# Minibinder variants against a bacterial RelE/ParE family toxin

The target was a bacterial RelE/ParE family toxin from a type II toxin-antitoxin system.

Target sequence: TGQKVFPKSLEDEVAVEINRLQYGLSPLRKTKAMNGLGQGVIEWVKNGKPAYRMVYVVGKKAVYVLHAFSKTSDGTPKSEEDTIKLRYKMLPKDF

Starting binder sequence: GKRRFKVVVLIANTMSLRDQKRELNGAADMIKSFLAKDPRVRLLSQINTKTKNGLKAELTFEIDD

Modelled complex:
């Protein structure tokens, strides 16, 4: 369907990561800067089978979640990248 | 003390409005469920907005730290 449902263990980790981000702290898990998708775009990485990605931008007053997806291969599929780029364009000018 | 923070979900208009709403609500519900597990955090409001480029959900939380 259209909803992406995270596994229980991922749900807990995402909550911790969002809480840390709003305090200006670094995420506990690995992140990758993805500036080619938009300046300031960060991909949170949880490896595994399946692997999970959460893509976001930290704004002045909000964390903007642009995408979350699971993957079974290396790299980020082009369709997911296109989704991120489109949602990045929805950010306010001075985020 | 108490602080406010926001999490914003953005869904682009690359699918039907019905599907956009389903994706938005699913993501918002997941974020609320995740953050509610921290007893210091509570949801203050959710404002859903339709824009020309898609849908936005602005979730405002309060954290007591």
């Amino acid at each position: 369907t259209g909803q992406k449902v995270f596994p229980k263990s991922l749900e807990d980790e995402v909550a911790v990561e969002i809480n840390r981000l709003q305090y200006g702290l670094s995420p506990l898990r690995k992140t990758k800067a993805m500036n080619g998708l938009g300046q300031g775009v960060i991909e949170w990485v949880k490896n595994g089978k399946p692997a999970y990605r959460m893509v976001y931008v930290v704004g002045k007053k909000a964390v903007y979640v642009l995408h979350a997806f699971s993957k079974t291969s290396d790299g980020t599929p082009k369709s997911e990248e296109d989704t991120i780029k489109l949602r990045y364009k929805m950010l306010p000018k001075d985020f | 003390g108490k602080r406010r923070f926001k999490v914003v979900v953005l869904i682009a208009n690359t699918m039907s409005l019905r599907d956009q709403k389903r994706e938005l609500n699913g993501a918002a519900d997941m974020i609320k469920s995740f953050l509610a597990k921290d007893p210091r955090v509570r949801l203050l409001s959710q404002i859903n907005t339709k824009t020309k480029n898609g849908l936005k959900a602005e979730l405002t939380f309060e954290i007591d730290d």

All structures described here were predicted, and every reported effect was computed from those predictions rather than measured.

## A12F

Once A12F was introduced, the design was predicted to bind far more weakly than the starting binder, which served as the initial baseline. A12, on the binder's first strand, had only grazed target L86, R87 and M90. With phenylalanine there, the binder could not be placed on the target with confidence. The ring was probably too large for the space beside this target helix.

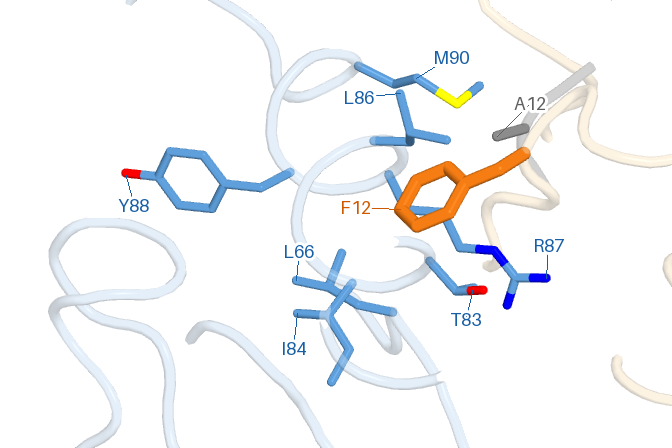
A12F laid onto the baseline pose near target L86, R87 and M90, with the old side chain in gray, the new one in orange and target residues in blue. Throughout, dashed lines are the polar contacts of just the one model drawn; some don't hold up in repeat predictions, and the text doesn't count them.

## I11F+E23S

Against the baseline, the I11F+E23S mutant lost heavily on predicted affinity. Binder I11, on the first strand, had made slight contact with target R87 and M90, while E23, on the binder's helix, had rested against target G2. The mutant had no reliable pose, so the effect of the added ring could not be separated from that of losing the glutamate.

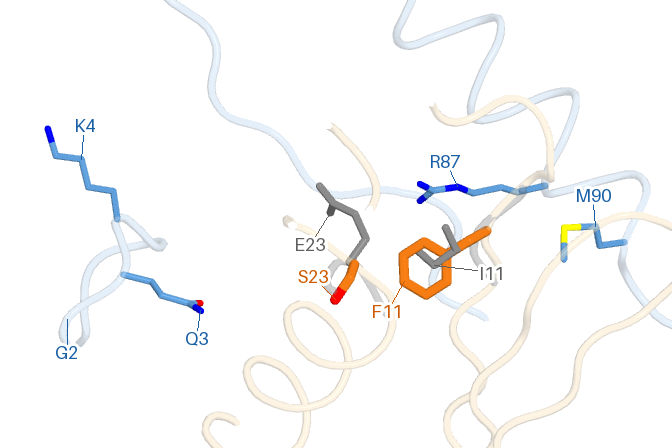
I11F+E23S with target G2, Q3, K4, R87 and M90.

## L10F+L35V

The complex with the binder bearing L10F+L35V was predicted to be far looser than the baseline's, and its geometry was uncertain. Binder L10, on the first strand, had packed against target M90 and L91, and L35, on the helix, against target A15 and I18. A rigid ring may have crowded the former patch, or the shorter valine may have fallen short of the latter.

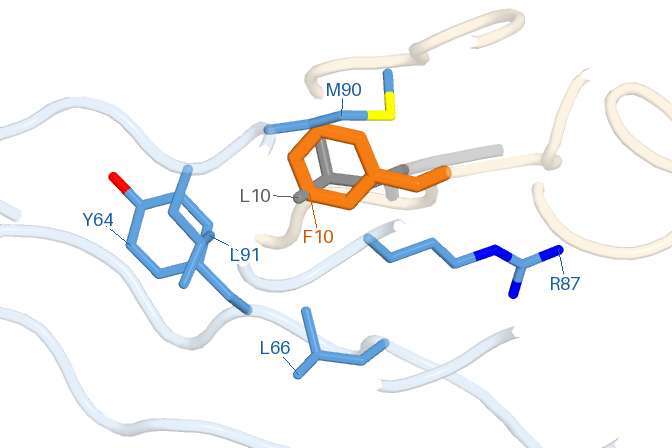
L10F with target Y64, L66, R87, M90 and L91.

## A12I+R40L

With A12I+R40L in place, the design became a far weaker binder in the prediction, with no dependable placement on the target. Binder A12 had lain at the edge of target L86, R87 and M90, and loop residue R40 had just brushed target N19. Crowding at position 12 would agree with the A12F result, although a cost from removing the arginine could not be excluded.

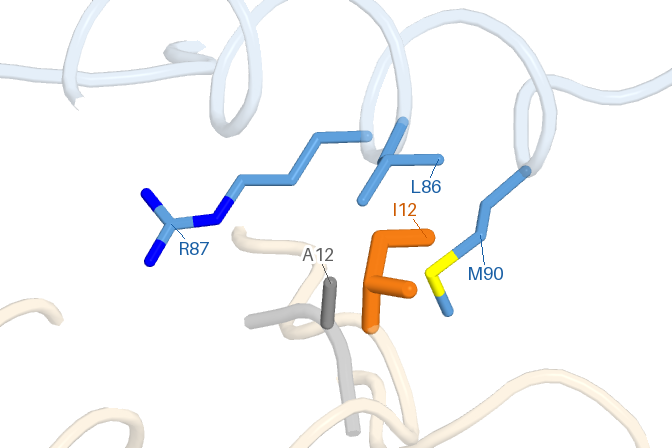
A12I with target L86, R87 and M90.

## F5Q

The F5Q mutant roughly tied with the baseline on computed affinity and was not kept. Binder F5, on the first strand, had leaned on target Q22. Glutamine preserved that packing and added a hydrogen bond to the same residue's backbone. Contacts also appeared elsewhere, including a hydrogen bond from binder D38 to target N19, without a net benefit. This polar part of the target apparently did not require an aromatic partner.

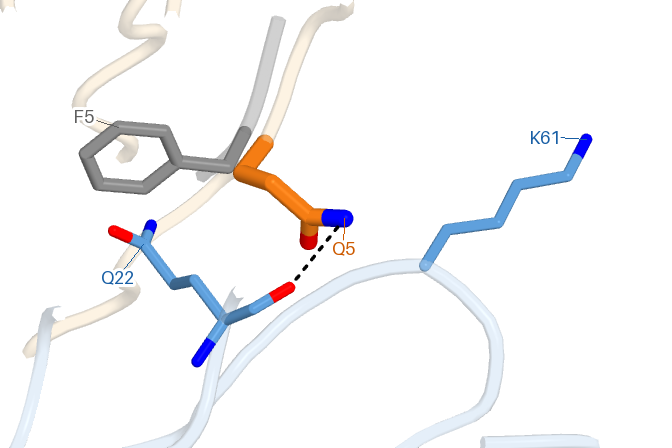
F5Q with target Q22 and K61.

## D38P

The modelled complex bearing D38P was probably looser than the baseline's. Binder D38, in a loop, had only light contact with target N19, and proline made no consistent contact at all. Binder R3 gained a hydrogen bond to target Y23. These small shifts did not explain a loss, though proline's restricted backbone may have suited the loop poorly.

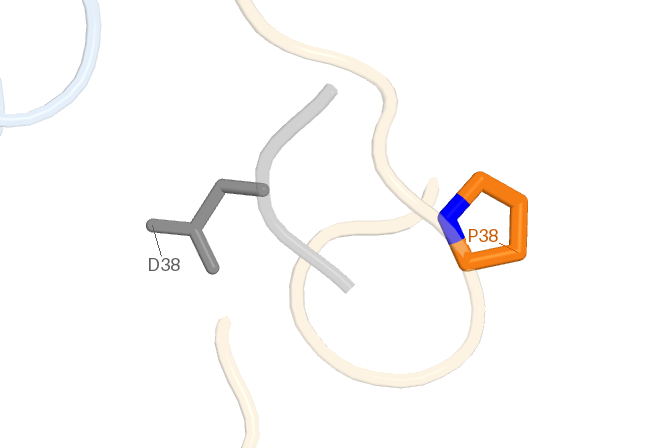
D38P, with the baseline binder laid onto the mutant's pose and no target residue close enough to be drawn.

## A12L

Once A12L was introduced, predicted binding became far weaker. The alanine's glancing contact with target L86, R87 and M90 gave way to a complex that could not be modelled confidently. Leucine is more flexible than phenylalanine and lacks isoleucine's branch next to the backbone, so size seemed the likeliest common problem.

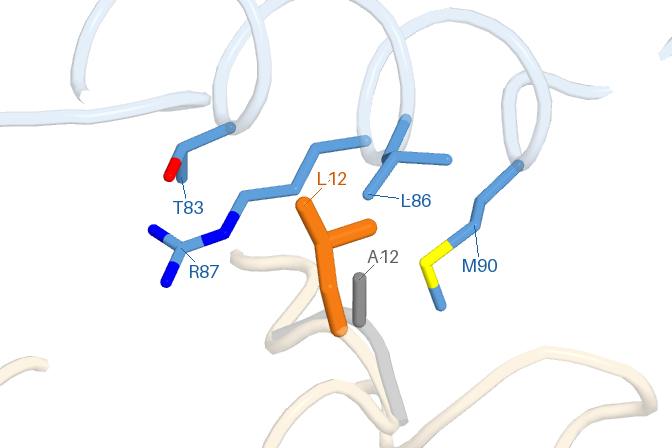
A12L laid onto the baseline pose, with target T83, L86, R87 and M90.

## F34A

Against the baseline, F34A won on predicted affinity by a large margin and became the new baseline. F34, on the binder's helix, had packed against target E11, V14 and A15, and alanine still reached E11 and A15. Binder M30 now met target V14, binder I31 met target I18, and binder A12 settled against target L86. The ring had probably propped the binder's helix away from the target's, so that removing it let neighbouring side chains pack.

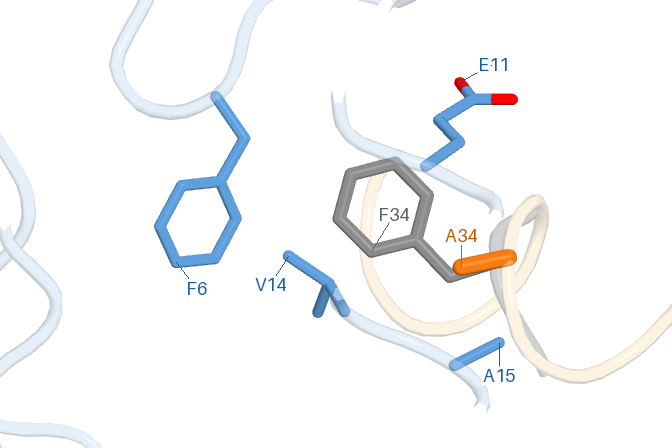
F34A with target F6, E11, V14 and A15.

## I11L+A12D

The complex bearing I11L+A12D was expected to be looser than that of the F34A baseline. Binder L11 skimmed target R87 and M90, as isoleucine had. Binder D12 kept the alanine's contact with target L86 and added packing and a salt bridge with target R87. However, binder L10 came away from target M90 and L91, and binder M30 from target V14. The new charge pair may have been poor compensation for the lost hydrophobic packing, but neither substitution was tested alone.

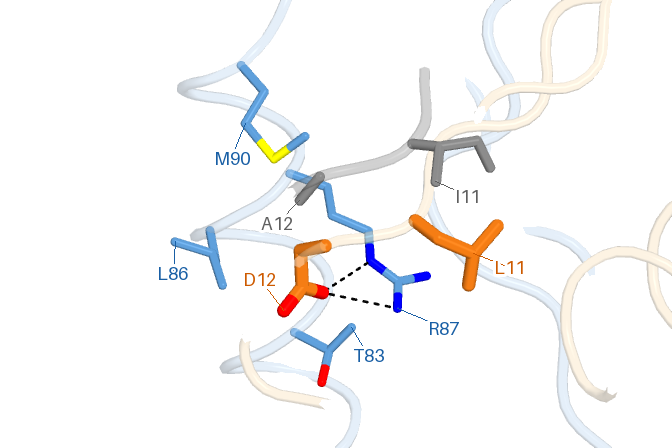
I11L+A12D with target T83, L86, R87 and M90.

## V7T+S33A

Introducing V7T+S33A made the design a far weaker predicted binder. V7, on the binder's first strand, had sat loosely against the hydrophobic target residues I18, V63 and V65, whereas threonine hydrogen-bonded to target Q22. On the binder's helix, S33A removed the hydroxyl that had bonded to target E11. Binder M30 also lost its packing with target F6 and V14, and binder D65 its hydrogen bond to target Y23. Either a polar group in nonpolar surroundings or the missing serine bond could have been responsible.

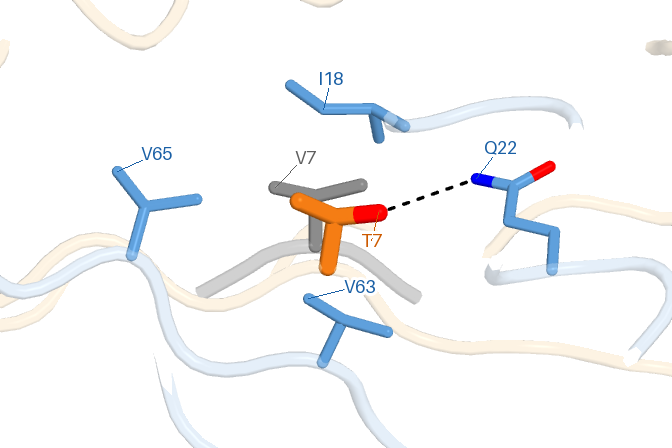
V7T with target I18, Q22, V63 and V65.

## N53L+D65E

The N53L+D65E mutant beat the baseline on computed affinity, and both substitutions were carried forward alongside F34A. Binder loop residue N53 had scarcely reached target M90, but leucine packed against it, a natural pairing of nonpolar side chains. On the binder's third strand, E65 kept the aspartate's hydrogen bond to target Y23 and also lay against that residue, plausibly because of its extra length. Either change or both could have supplied the gain.

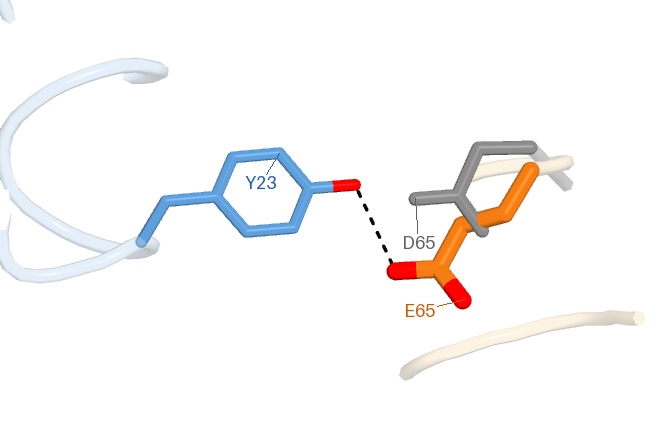
D65E with target Y23.

## R3M+I11W

The complex bearing R3M+I11W was modelled as far looser than the updated baseline. R3, on the binder's first strand, had hydrogen-bonded to the side chain and backbone of target Q22. Methionine cannot donate such bonds and retained only the packing against target Y23. Binder W11 pressed on target R87, which isoleucine had only grazed, while binder L10 lost target L91 and binder A34 lost target A15. The missing polar bonds and the tryptophan's bulk were both plausible causes.

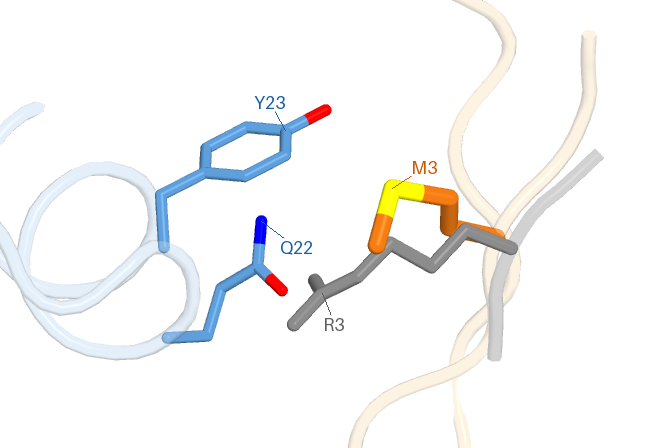
R3M with target Q22 and Y23.

## F5Q+L35W

Once F5Q+L35W was introduced, the binder was expected to hold far more weakly. Binder Q5 stayed against target Q22 and bonded to the backbone of target K61. Binder W35 extended the leucine's contact with target A15 and I18 to N19 and Q22. Meanwhile, binder I31 left target I18, binder A34 left target E11, and binder R3 lost its bond to the side chain of target Q22. Because F5Q alone had made little difference on an earlier baseline, the likelier cause was tryptophan wedging the helices apart.

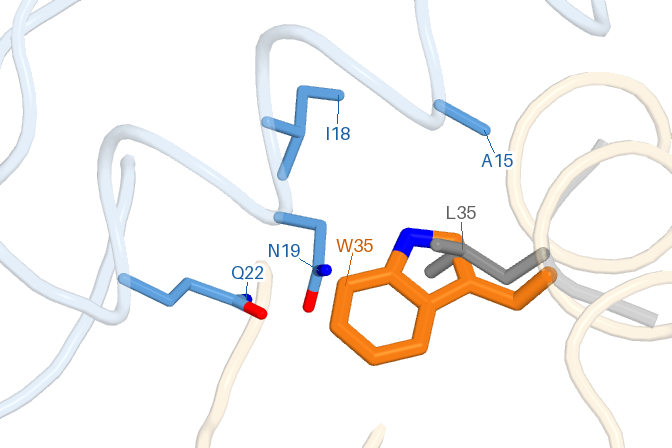
L35W with target A15, I18, N19 and Q22.

## A27I+A34G

Against the baseline, A27I+A34G won on predicted affinity, and both helix substitutions were kept. Binder A27 had made no lasting target contact, whereas isoleucine reached H67 and A68 on a target strand. Binder G34 only brushed target E11 and A15, where alanine had packed. New packing joined binder L10 to target L66, binder I11 to target R87 and binder M30 to target L10, although binder S33 lost its bond to target E11 and binder L35 left target I18. Filling a gap at position 27 while trimming position 34 may have seated the helix better, but the separate contributions were unknown.

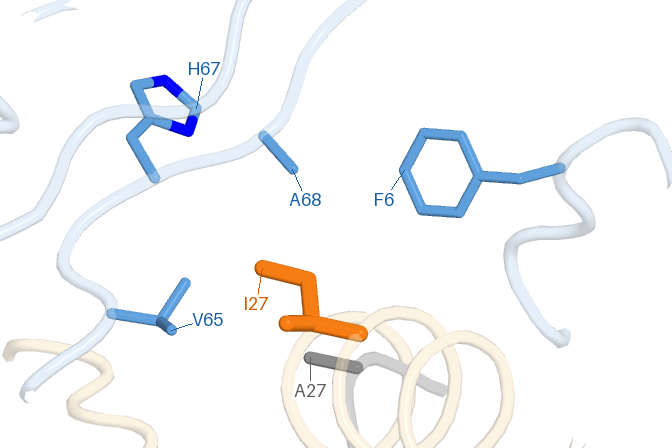
A27I with target F6, V65, H67 and A68.

## K37I

The complex bearing K37I was predicted to be about as tight as the new baseline, which stayed in place. K37, on the binder's helix, had formed a salt bridge with target D12 while lying near the like charge of target K8. Isoleucine made only faint contact with either. Losing an attraction and a repulsion together may have left the balance unchanged.

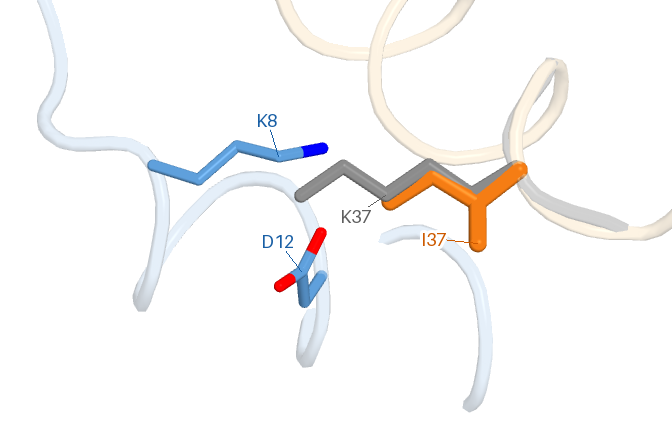
K37I with target K8 and D12.

## R3K+L10M

With R3K+L10M, the design was neither a clearly tighter nor a clearly weaker binder in the prediction, and the pair was not kept. Binder K3 retained the arginine's hydrogen bond to the side chain of target Q22 and its packing against target Y23, but not its bond to the target backbone. Binder M10 still covered target M90 and L91, exchanging target L66 for Y64, and binder K56 gained contact with target M90. These conservative substitutions seemed to preserve the chemistry that mattered.

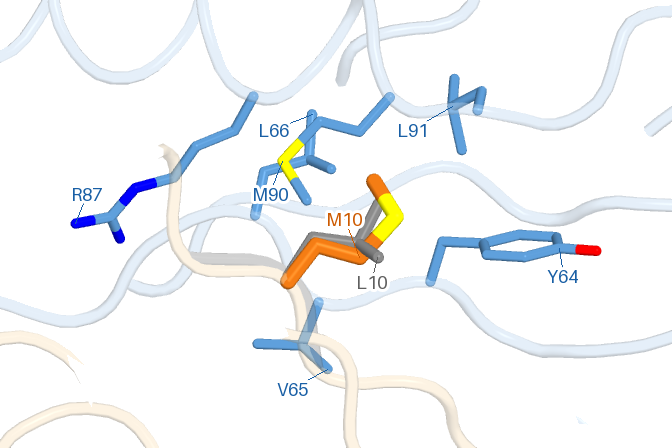
L10M with target Y64, V65, L66, R87, M90 and L91.

## A27I+F34G+N53L+D65E

The best design overall differed from the start by A27I+F34G+N53L+D65E, with position 34 having passed through alanine. It was predicted to bind far more tightly than the starting binder, and its interface was modelled with confidence.

Final binder sequence: GKRRFKVVVLIANTMSLRDQKRELNGIADMIKSGLAKDPRVRLLSQINTKTKLGLKAELTFEIDE

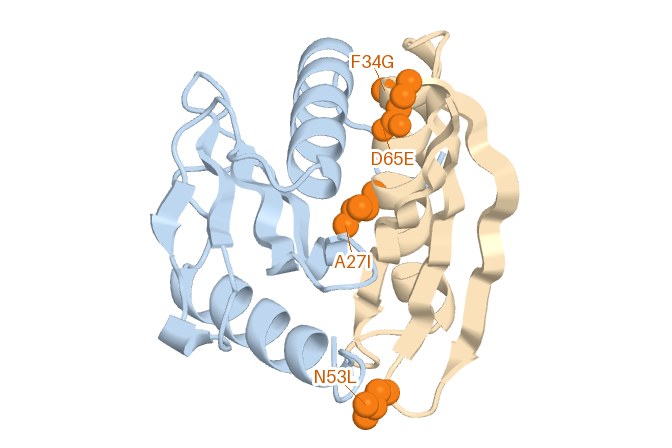
The whole final complex, with the target in pale blue, the binder in pale orange and the side chains that differ from the start as orange spheres.

## What the predictions favored

The predictions favored a binder strand paired with the target's strand, with backbone hydrogen bonds from binder K6, V8 and L10 to target V63 and V65. Binder position 10 suited a flexible hydrophobic residue, leucine or methionine, against target M90 and L91, and the best design added L53 beside target M90. Around target Q22 and Y23, long polar side chains that could both bond and pack did well: arginine or lysine at binder position 3 and glutamate at 65.

On the binder's helix, the clearest preference was for a small residue at position 34. In the best design it accompanied hydrophobic I27, M30, I31 and L35, which between them covered target H67, A68, F6, V14, I18 and A15. Binder position 5 tolerated glutamine, and position 37 tolerated isoleucine.

The predictions argued most clearly against bulk at binder positions 12 and 34, and probably against tryptophan at 35 and proline at 38. Aromatics at binder positions 10 and 11, R3M, V7T, E23S, S33A and L35V appeared only in losing pairs, so each remained suspect without being individually implicated. Across the series, a side chain's new contacts were a poor guide unless the packing of its neighbours was considered too.